# Redesigning a minibinder against a Duganella PIN family toxin

The target is a putative toxin-antitoxin system toxin component of the PIN family, from Duganella.

Target sequence: MRLVLDTNTLVSGALWHGAPHLLLEAARDQRFTLCTCHDILLELLCVLNRPKFTARLKLTSITPRKIIKEYLRLAVMIQPPVIIPKISRDPTDDIVVACALQAGAYAVVSGDKDLLILKSYQGIHIIDPVSALQRLP

Starting binder: SEAEYLKERLLGAVERYMEMSPEERERRRKRIKERTPHSPEDGIELIRILLDDPDPDIPLLDYLVFLIERYGPFATEEKLREFARRVVEKLSRR

Modelled complex:
Amino acid sequence: MRLVLDTNTLVSGALWHGAPHLLLEAARDQRFTLCTCHDILLELLCVLNRPKFTARLKLTSITPRKIIKEYLRLAVMIQPPVIIPKISRDPTDDIVVACALQAGAYAVVSGDKDLLILKSYQGIHIIDPVSALQRLP
Amino acid sequence: SEAEYLKERLLGAVERYMEMSPEERERRRKRIKERTPHSPEDGIELIRILLDDPDPDIPLLDYLVFLIERYGPFATEEKLREFARRVVEKLSRR
Repeated sequence: MRLVLDTNTLVSGALWHGAPHLLLEAARDQRFTLCTCHDILLELLCVLNRPKFTARLKLTSITPRKIIKEYLRLAVMIQPPVIIPKISRDPTDDIVVACALQAGAYAVVSGDKDLLILKSYQGIHIIDPVSALQRLP
Repeated sequence: SEAEYLKERLLGAVERYMEMSPEERERRRKRIKERTPHSPEDGIELIRILLDDPDPDIPLLDYLVFLIERYGPFATEEKLREFARRVVEKLSRR
């Protein structure tokens, strides 16, 4: 089973406990194949460098560099999509779905209500982290 | 070999960039900025993070070549040459 996680799910899983964290643990245990692409990885680094995460990063002694390295150890890098469909007002949502289509993923995992309301796109499920955990074999 | 292909690709891309006029380099930077929502400095930081891997596999080296091709124009010439030298060194060990 191949999954693509959006950036907020990755940040939440790396910095806090909850369903996103359990999903990253499941990837570490090889219960699914975590897929990523350049634009997702670049956005993850950009978001982790935002000041609002500085206090949490210091408390946990985790750096953006460490999170990026661990993510790349877990994830399969997918070739950049040639065509990025316009699905949402947020271009980062379009990129996440494009990566999932290129990967032939089972689902995109997101907590974003604007993305979740679509339920699916071109055979790719759009589900939240709790639902993703329940669907793991 | 894939390592030799990547080495030739990287060195060729750097050489072509170094031969560009300042105007040609600026047009290239502008096109890259138009295609990405993120600061080019984030791409350079990603290069630095991944270059610290002591024993990268071919997929990671392929990705590093891609990153240098895209974001190297936003580094100084000195730093671009240094990035290329370090990746070539890692490719030569393959």

All structures and binding outcomes here are computed predictions, not measurements.

## Variant 1

What happens on changing the binder's glutamate 2 to arginine, glycine 43 to alanine and tyrosine 63 to histidine? Glu2 has no steady contact, Gly43 grazes target Leu42, and Tyr63 hydrogen-bonds to target His38 while resting against Leu41 and Met77.

The prediction is about level, so the start remains the running best. In a shifted pose, His63 keeps the hydrogen bond but trades target Met77 for Leu42.

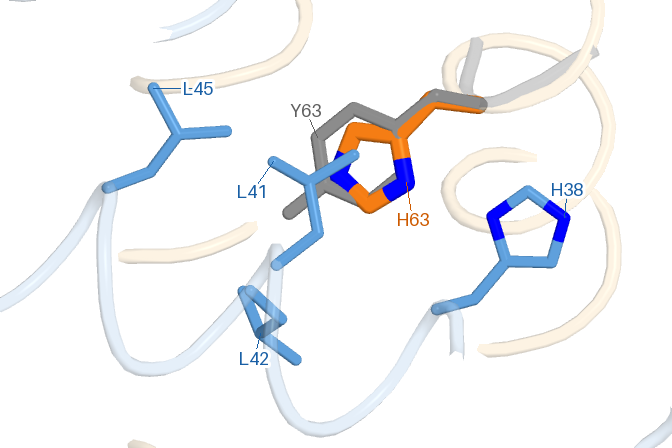
Tyrosine 63 to histidine near target His38 and Leu41, with the old side chain gray, the new orange and target residues blue. Throughout, dashed lines are the polar contacts of just the one model drawn; the description keeps to bonds found in a majority of the models.

## Variant 2

How does the binder fare with aspartate 42 to phenylalanine, tyrosine 63 to methionine and tyrosine 71 to serine? Asp42 brushes target Leu42, Leu45 and Cys46, and both tyrosines hydrogen-bond to target His38.

It comes out behind in the prediction. Phe42 meets target Cys46, but both bonds to target His38 disappear, a plausible cost.

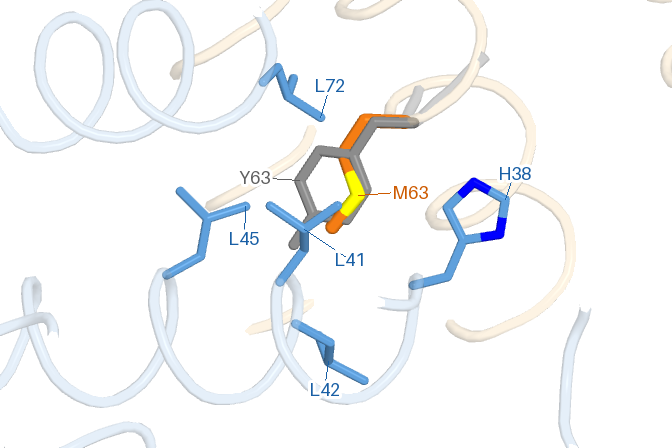
Tyrosine 63 to methionine, overlaid near target His38 and Leu41.

## Variant 3

What about tyrosine 63 to tryptophan alone, putting a larger ring by target His38, Leu41 and Met77?

The prediction puts it behind. Trp63 reaches target Ile68 and Leu72 but loses Met77 and the hydrogen bond. The pose shifts, suggesting a poorer fit.

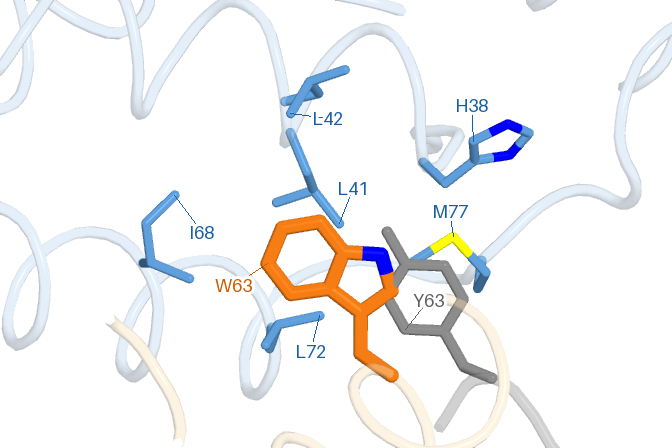
Tyrosine 63 to tryptophan among target His38, Leu41, Ile68 and Leu72.

## Variant 4

Binder Tyr63 and Phe66 both lean on target His38. What follows from tyrosine 63 to glutamate with phenylalanine 66 to histidine?

This pair comes out far behind, and the model cannot place the binder reliably. A charge beside greasy target Leu41 and Met77 may be costly.

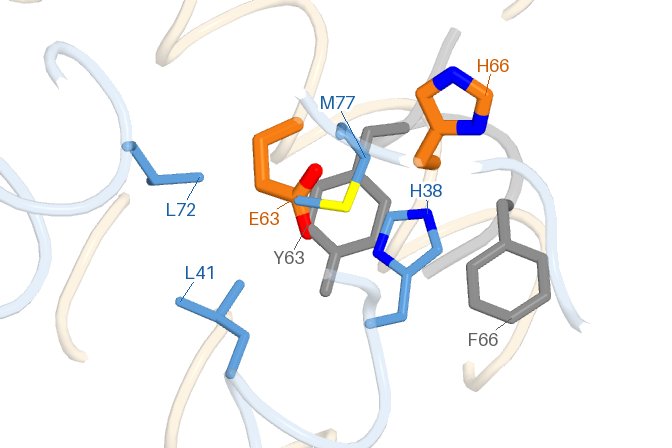
Tyrosine 63 to glutamate and phenylalanine 66 to histidine, with target His38, Leu41 and Met77.

## Variant 5

What of glycine 43 to aspartate, aspartate 52 to asparagine and tyrosine 63 to alanine? Gly43 skims target Leu42, Asp52 forms a salt bridge with target Arg65, and Tyr63 bonds to target His38.

The variant falls far behind in the prediction, without a trustworthy pose. Removing the ring, neutralizing Asp52 or adding charge near a leucine could each contribute.

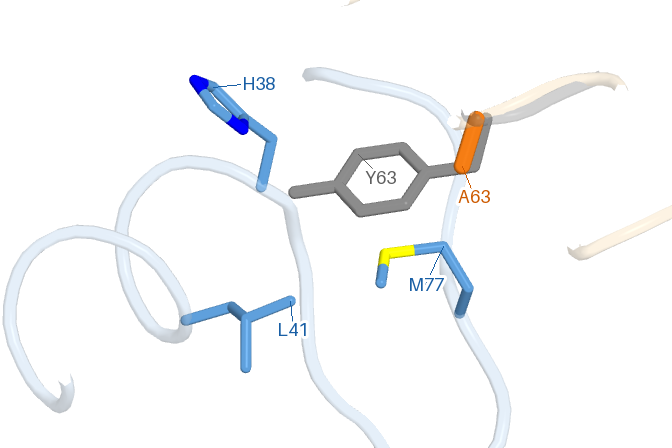
Tyrosine 63 to alanine, laid onto the earlier pose by target His38, Leu41 and Met77.

## Variant 6

How does phenylalanine 66 to histidine do by itself, where the old ring lies against target His38?

It comes out behind. His66 still touches target His38 and new salt bridges appear elsewhere, but binder Ile49 leaves target Lys69. The spot may prefer a less polar ring.

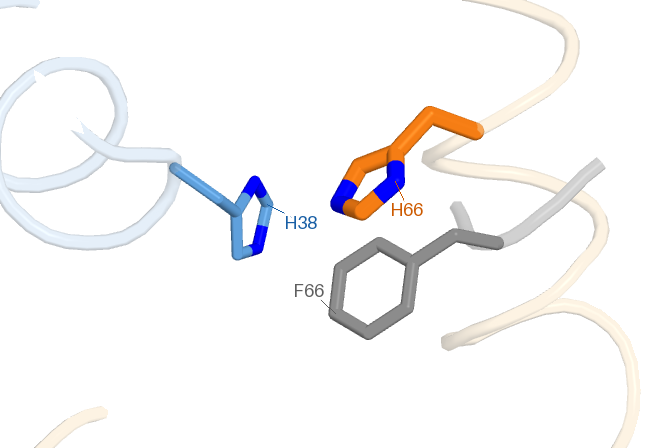
Phenylalanine 66 to histidine beside target His38.

## Variant 7

In the binder's third helix, Gly43 grazes target Leu42 and Leu50 contacts target Leu72. What do glycine 43 to leucine and leucine 50 to phenylalanine bring?

The prediction places them far behind. Leu43 meets target Leu42 and Phe50 spreads across target Leu41, Ile68, Lys69 and Leu72, yet binder Glu45 loses its contacts. The added bulk may unseat the helix.

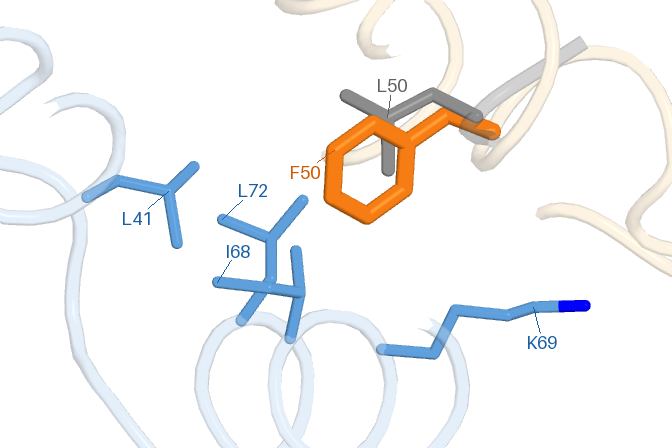
Leucine 50 to phenylalanine among target Leu41, Ile68, Lys69 and Leu72.

## Variant 8

What happens with isoleucine 49 to glutamine and tyrosine 63 to isoleucine? Ile49 nestles against target Leu45, Arg65 and Lys69, while Tyr63 bonds to target His38.

The variant comes out behind, in a different pose. Gln49 only brushes target Asn49, and Ile63 lies by target Leu41 and Leu72. Losing either original anchor could explain the move.

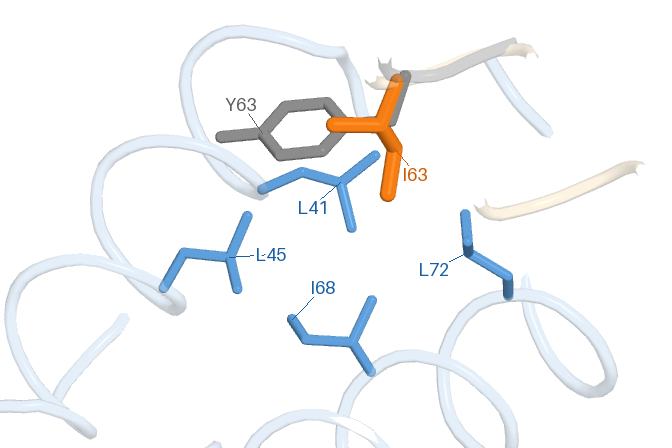
Tyrosine 63 to isoleucine, overlaid near target Leu41 and Leu72.

## Variant 9

Binder Asp52 pairs with target Arg65. What does aspartate 52 to tryptophan do?

It lands far behind in the prediction, with no dependable placement. A bulky neutral ring cannot form the salt bridge and probably suits this positive patch poorly.

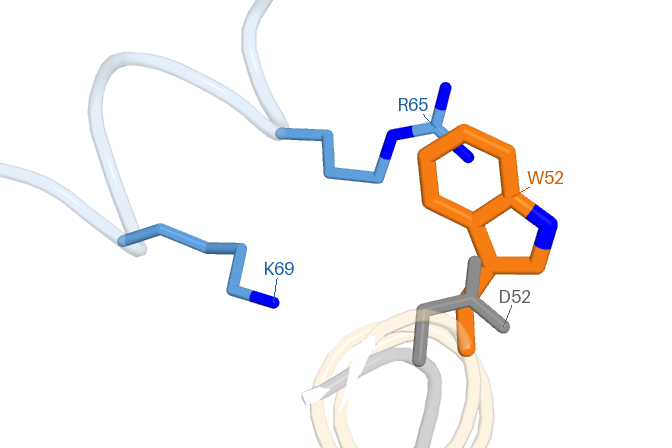
Aspartate 52 to tryptophan near target Arg65 and Lys69.

## Variant 10

How do leucine 50 to phenylalanine and tyrosine 63 to histidine combine, replacing residues that touch target Leu72 and His38, respectively?

Together they come out behind. His63 keeps its hydrogen bond, but Phe50 moves to target Leu45 and Ile68 as the pose shifts, again suggesting crowding.

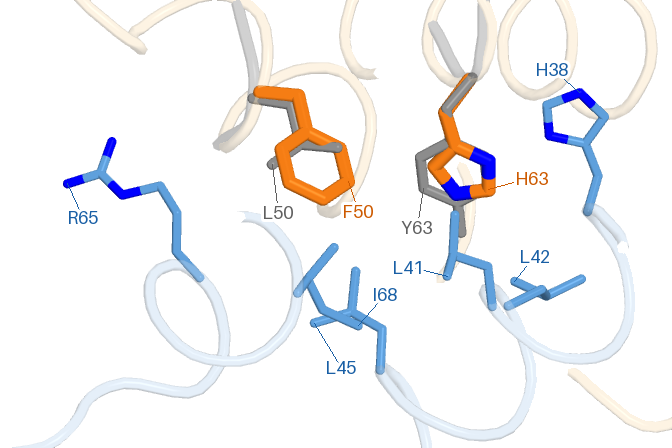
Leucine 50 to phenylalanine and tyrosine 63 to histidine, overlaid near target His38, Leu45 and Ile68.

## Variant 11

What about glycine 43 to leucine, isoleucine 49 to phenylalanine and leucine 67 to isoleucine? Gly43 and Leu67 lightly touch target Leu42 and His38, respectively, and Ile49 contacts target Leu45, Arg65 and Lys69.

The prediction leaves this variant behind. Phe49 reaches target Pro64, but the pose shifts and binder Glu45 and Leu46 lose contacts. Extra bulk may again displace the helix.

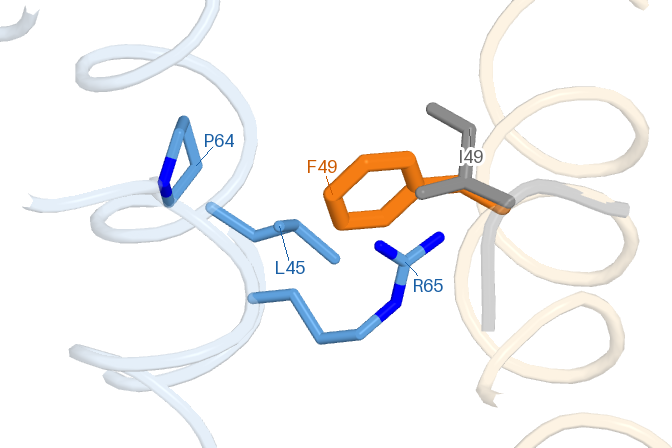
Isoleucine 49 to phenylalanine, overlaid near target Leu45, Pro64 and Arg65.

## Variant 12

How does tyrosine 63 to isoleucine fare alone, at the site bordered by target His38, Leu41 and Met77?

It comes out behind. Ile63 retains only target Met77, and binder Tyr71 also loses its bond to target His38. Hydrophobicity alone seems insufficient here.

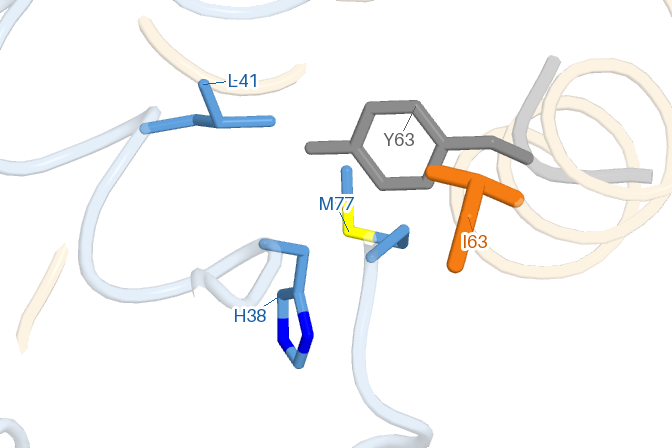
Tyrosine 63 to isoleucine by target His38, Leu41 and Met77.

## Variant 13

What does leucine 50 to valine do, shortening a side chain that rests on target Leu72?

This one comes out ahead in the prediction and becomes the running best. Val50 hardly reaches target Leu72, but binder Asp52 gains a salt bridge to target Lys69, Phe66 meets target Pro80, and Arg48 makes a backbone hydrogen bond with target Arg65. Less bulk may let the helix settle.

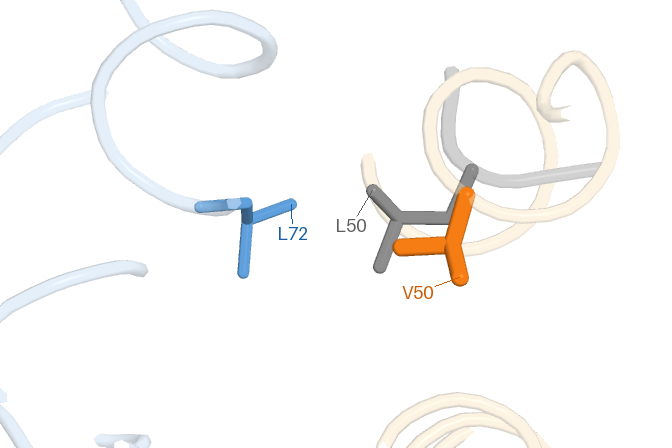
Leucine 50 to valine beside target Leu72.

## Variant 14

With Val50 in place, what follows from tyrosine 63 to histidine, against target His38, Leu41 and Met77?

The variant comes out far behind. His63 keeps those neighbors, but neither it nor binder Tyr71 hydrogen-bonds to target His38. Given the level result in variant 1, histidine's effect apparently depends on the surrounding sequence and pose.

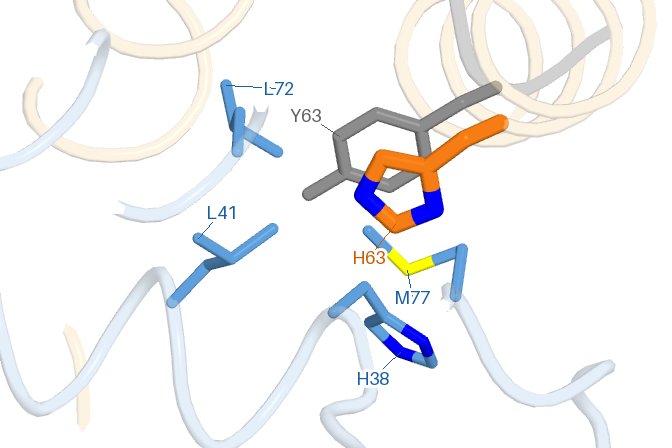
Tyrosine 63 to histidine among target His38, Leu41 and Met77.

## Variant 15

The binder's own His38, in a loop, touches target Leu42 and Cys46 and hydrogen-bonds to target Glu43, while Tyr63 bonds to target His38. What of histidine 38 to arginine with tyrosine 63 to leucine?

The prediction puts the pair far behind, in a shifted pose. Arg38 pairs with target Glu43 but approaches target Arg50, and Leu63 holds only target Leu41. Repulsion and lost packing may both matter.

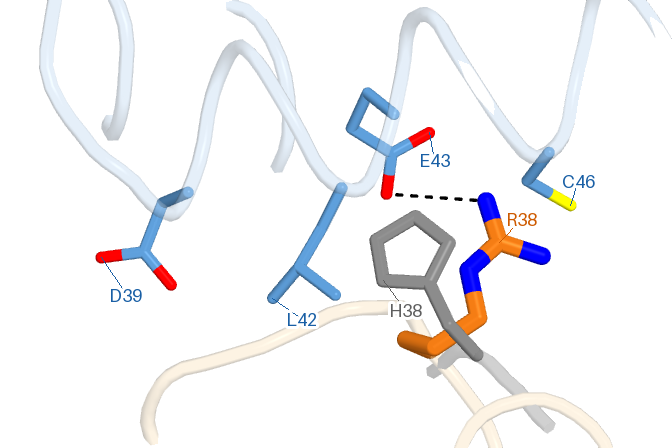
Histidine 38 to arginine near target Leu42, Glu43 and Cys46.

## Variant 16

Binder Glu45 lies against target Leu45 and hydrogen-bonds to target Asn49. How does glutamate 45 to isoleucine fare?

It comes out far behind. Ile45 keeps the leucine contact but cannot make the bond, and binder Leu46 leaves target Leu41. A long side chain with a polar tip may fit better.

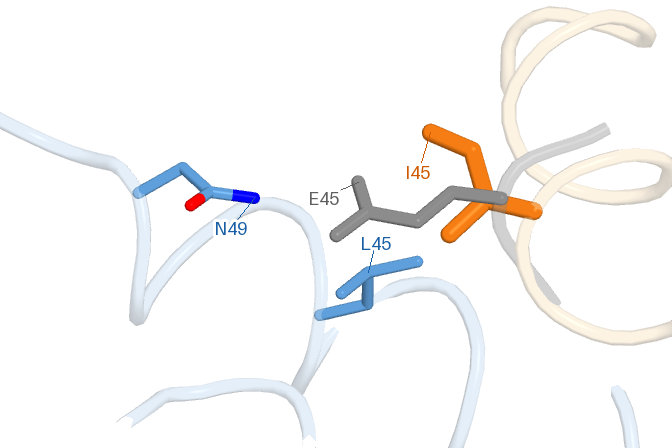
Glutamate 45 to isoleucine by target Leu45 and Asn49.

## Variant 17

What happens with proline 37 to leucine and aspartate 42 to serine? Pro37, in a loop, has no steady contact, and Asp42 now touches target Cys46.

The pair comes out ahead in the prediction and joins Val50 in the running best. Leu37 reaches target Pro91 and Ile95, while Ser42 only skims the target. The new hydrophobic contact may help, though neither replacement is tested alone.

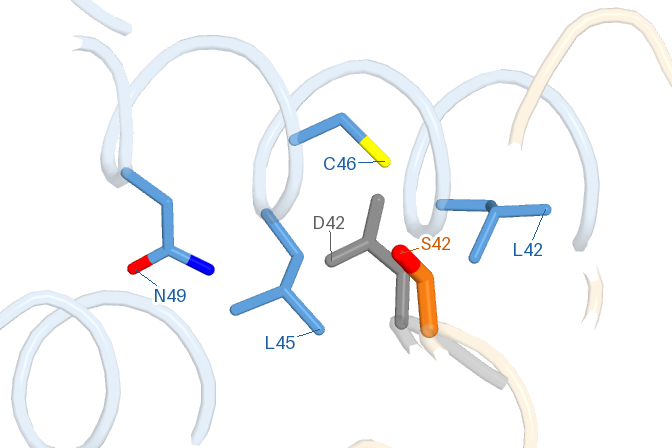
Aspartate 42 to serine near target Leu42, Leu45 and Cys46.

## Variant 18

What about glutamate 45 to alanine with phenylalanine 66 to isoleucine? Glu45 contacts target Leu45 and Asn49, and Phe66 spans target His38 and Pro80.

Far behind is where the prediction puts them. Ala45 has no steady contact, Ile66 misses target Pro80, and binder Tyr71 leaves target His38. Both replacements may lack reach.

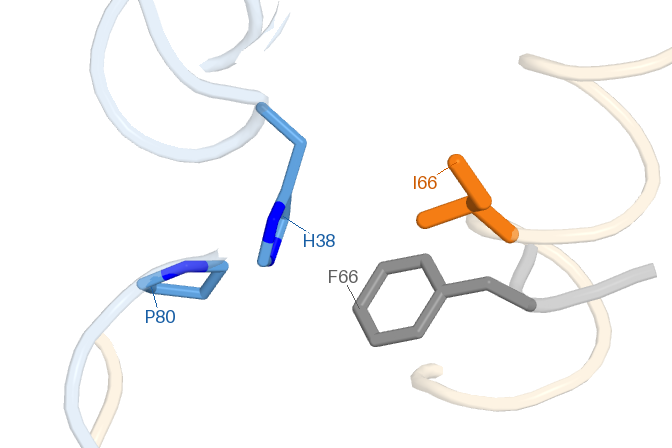
Phenylalanine 66 to isoleucine by target His38 and Pro80.

## Variant 19

How do aspartate 57 to serine, leucine 60 to glutamate and alanine 75 to leucine fare? Leu60, in the fourth helix, grazes target Leu72, and the others sit in loops without steady contacts.

They come out ahead and enter the running best. Glu60 lies against target Leu72 and pairs with target Arg73, as does binder Asp53, although Glu45 loses its bond to target Asn49. Charge matching is the likely gain, but Ser57 and Leu75, still without contacts, could contribute indirectly.

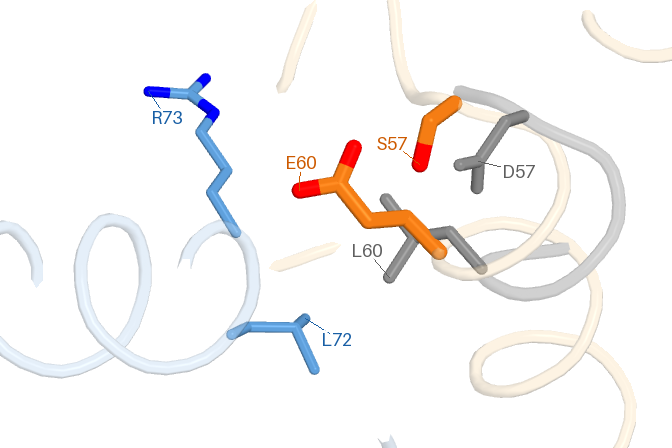
Leucine 60 to glutamate and aspartate 57 to serine, with target Leu72 and Arg73.

## What this target wants

Variant 19 is the overall best, far ahead of the start in the prediction and with a confidently modelled interface. It carries Leu37, Ser42, Val50, Ser57, Glu60 and Leu75.

Final binder: SEAEYLKERLLGAVERYMEMSPEERERRRKRIKERTLHSPESGIELIRIVLDDPDPSIPELDYLVFLIERYGPFLTEEKLREFARRVVEKLSRR

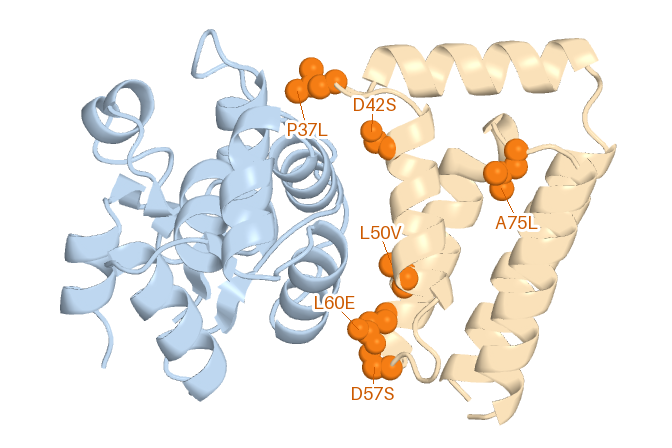
The final complex, target pale blue and binder pale orange, with changed side chains as orange spheres.

The predictions favor aromatic binder residues around target His38: Tyr63 and Tyr71 for hydrogen bonds, and Phe66 for packing. Along the third helix, they favor aliphatic Leu46, Ile49 and a small Val50 against target Leu41, Leu42, Leu45 and Leu72, with glutamate kept at 45. Acidic Asp52, Asp53 and Glu60 complement target Arg65 and Arg73, while the loop's Leu37 and His38 reach target Pro91 and Glu43, respectively.

They disfavor replacing Tyr63 or Phe66, hydrophobic replacements at 45 or 52 and, on the evidence of combined replacements, bulky residues at 43, 49 and 50.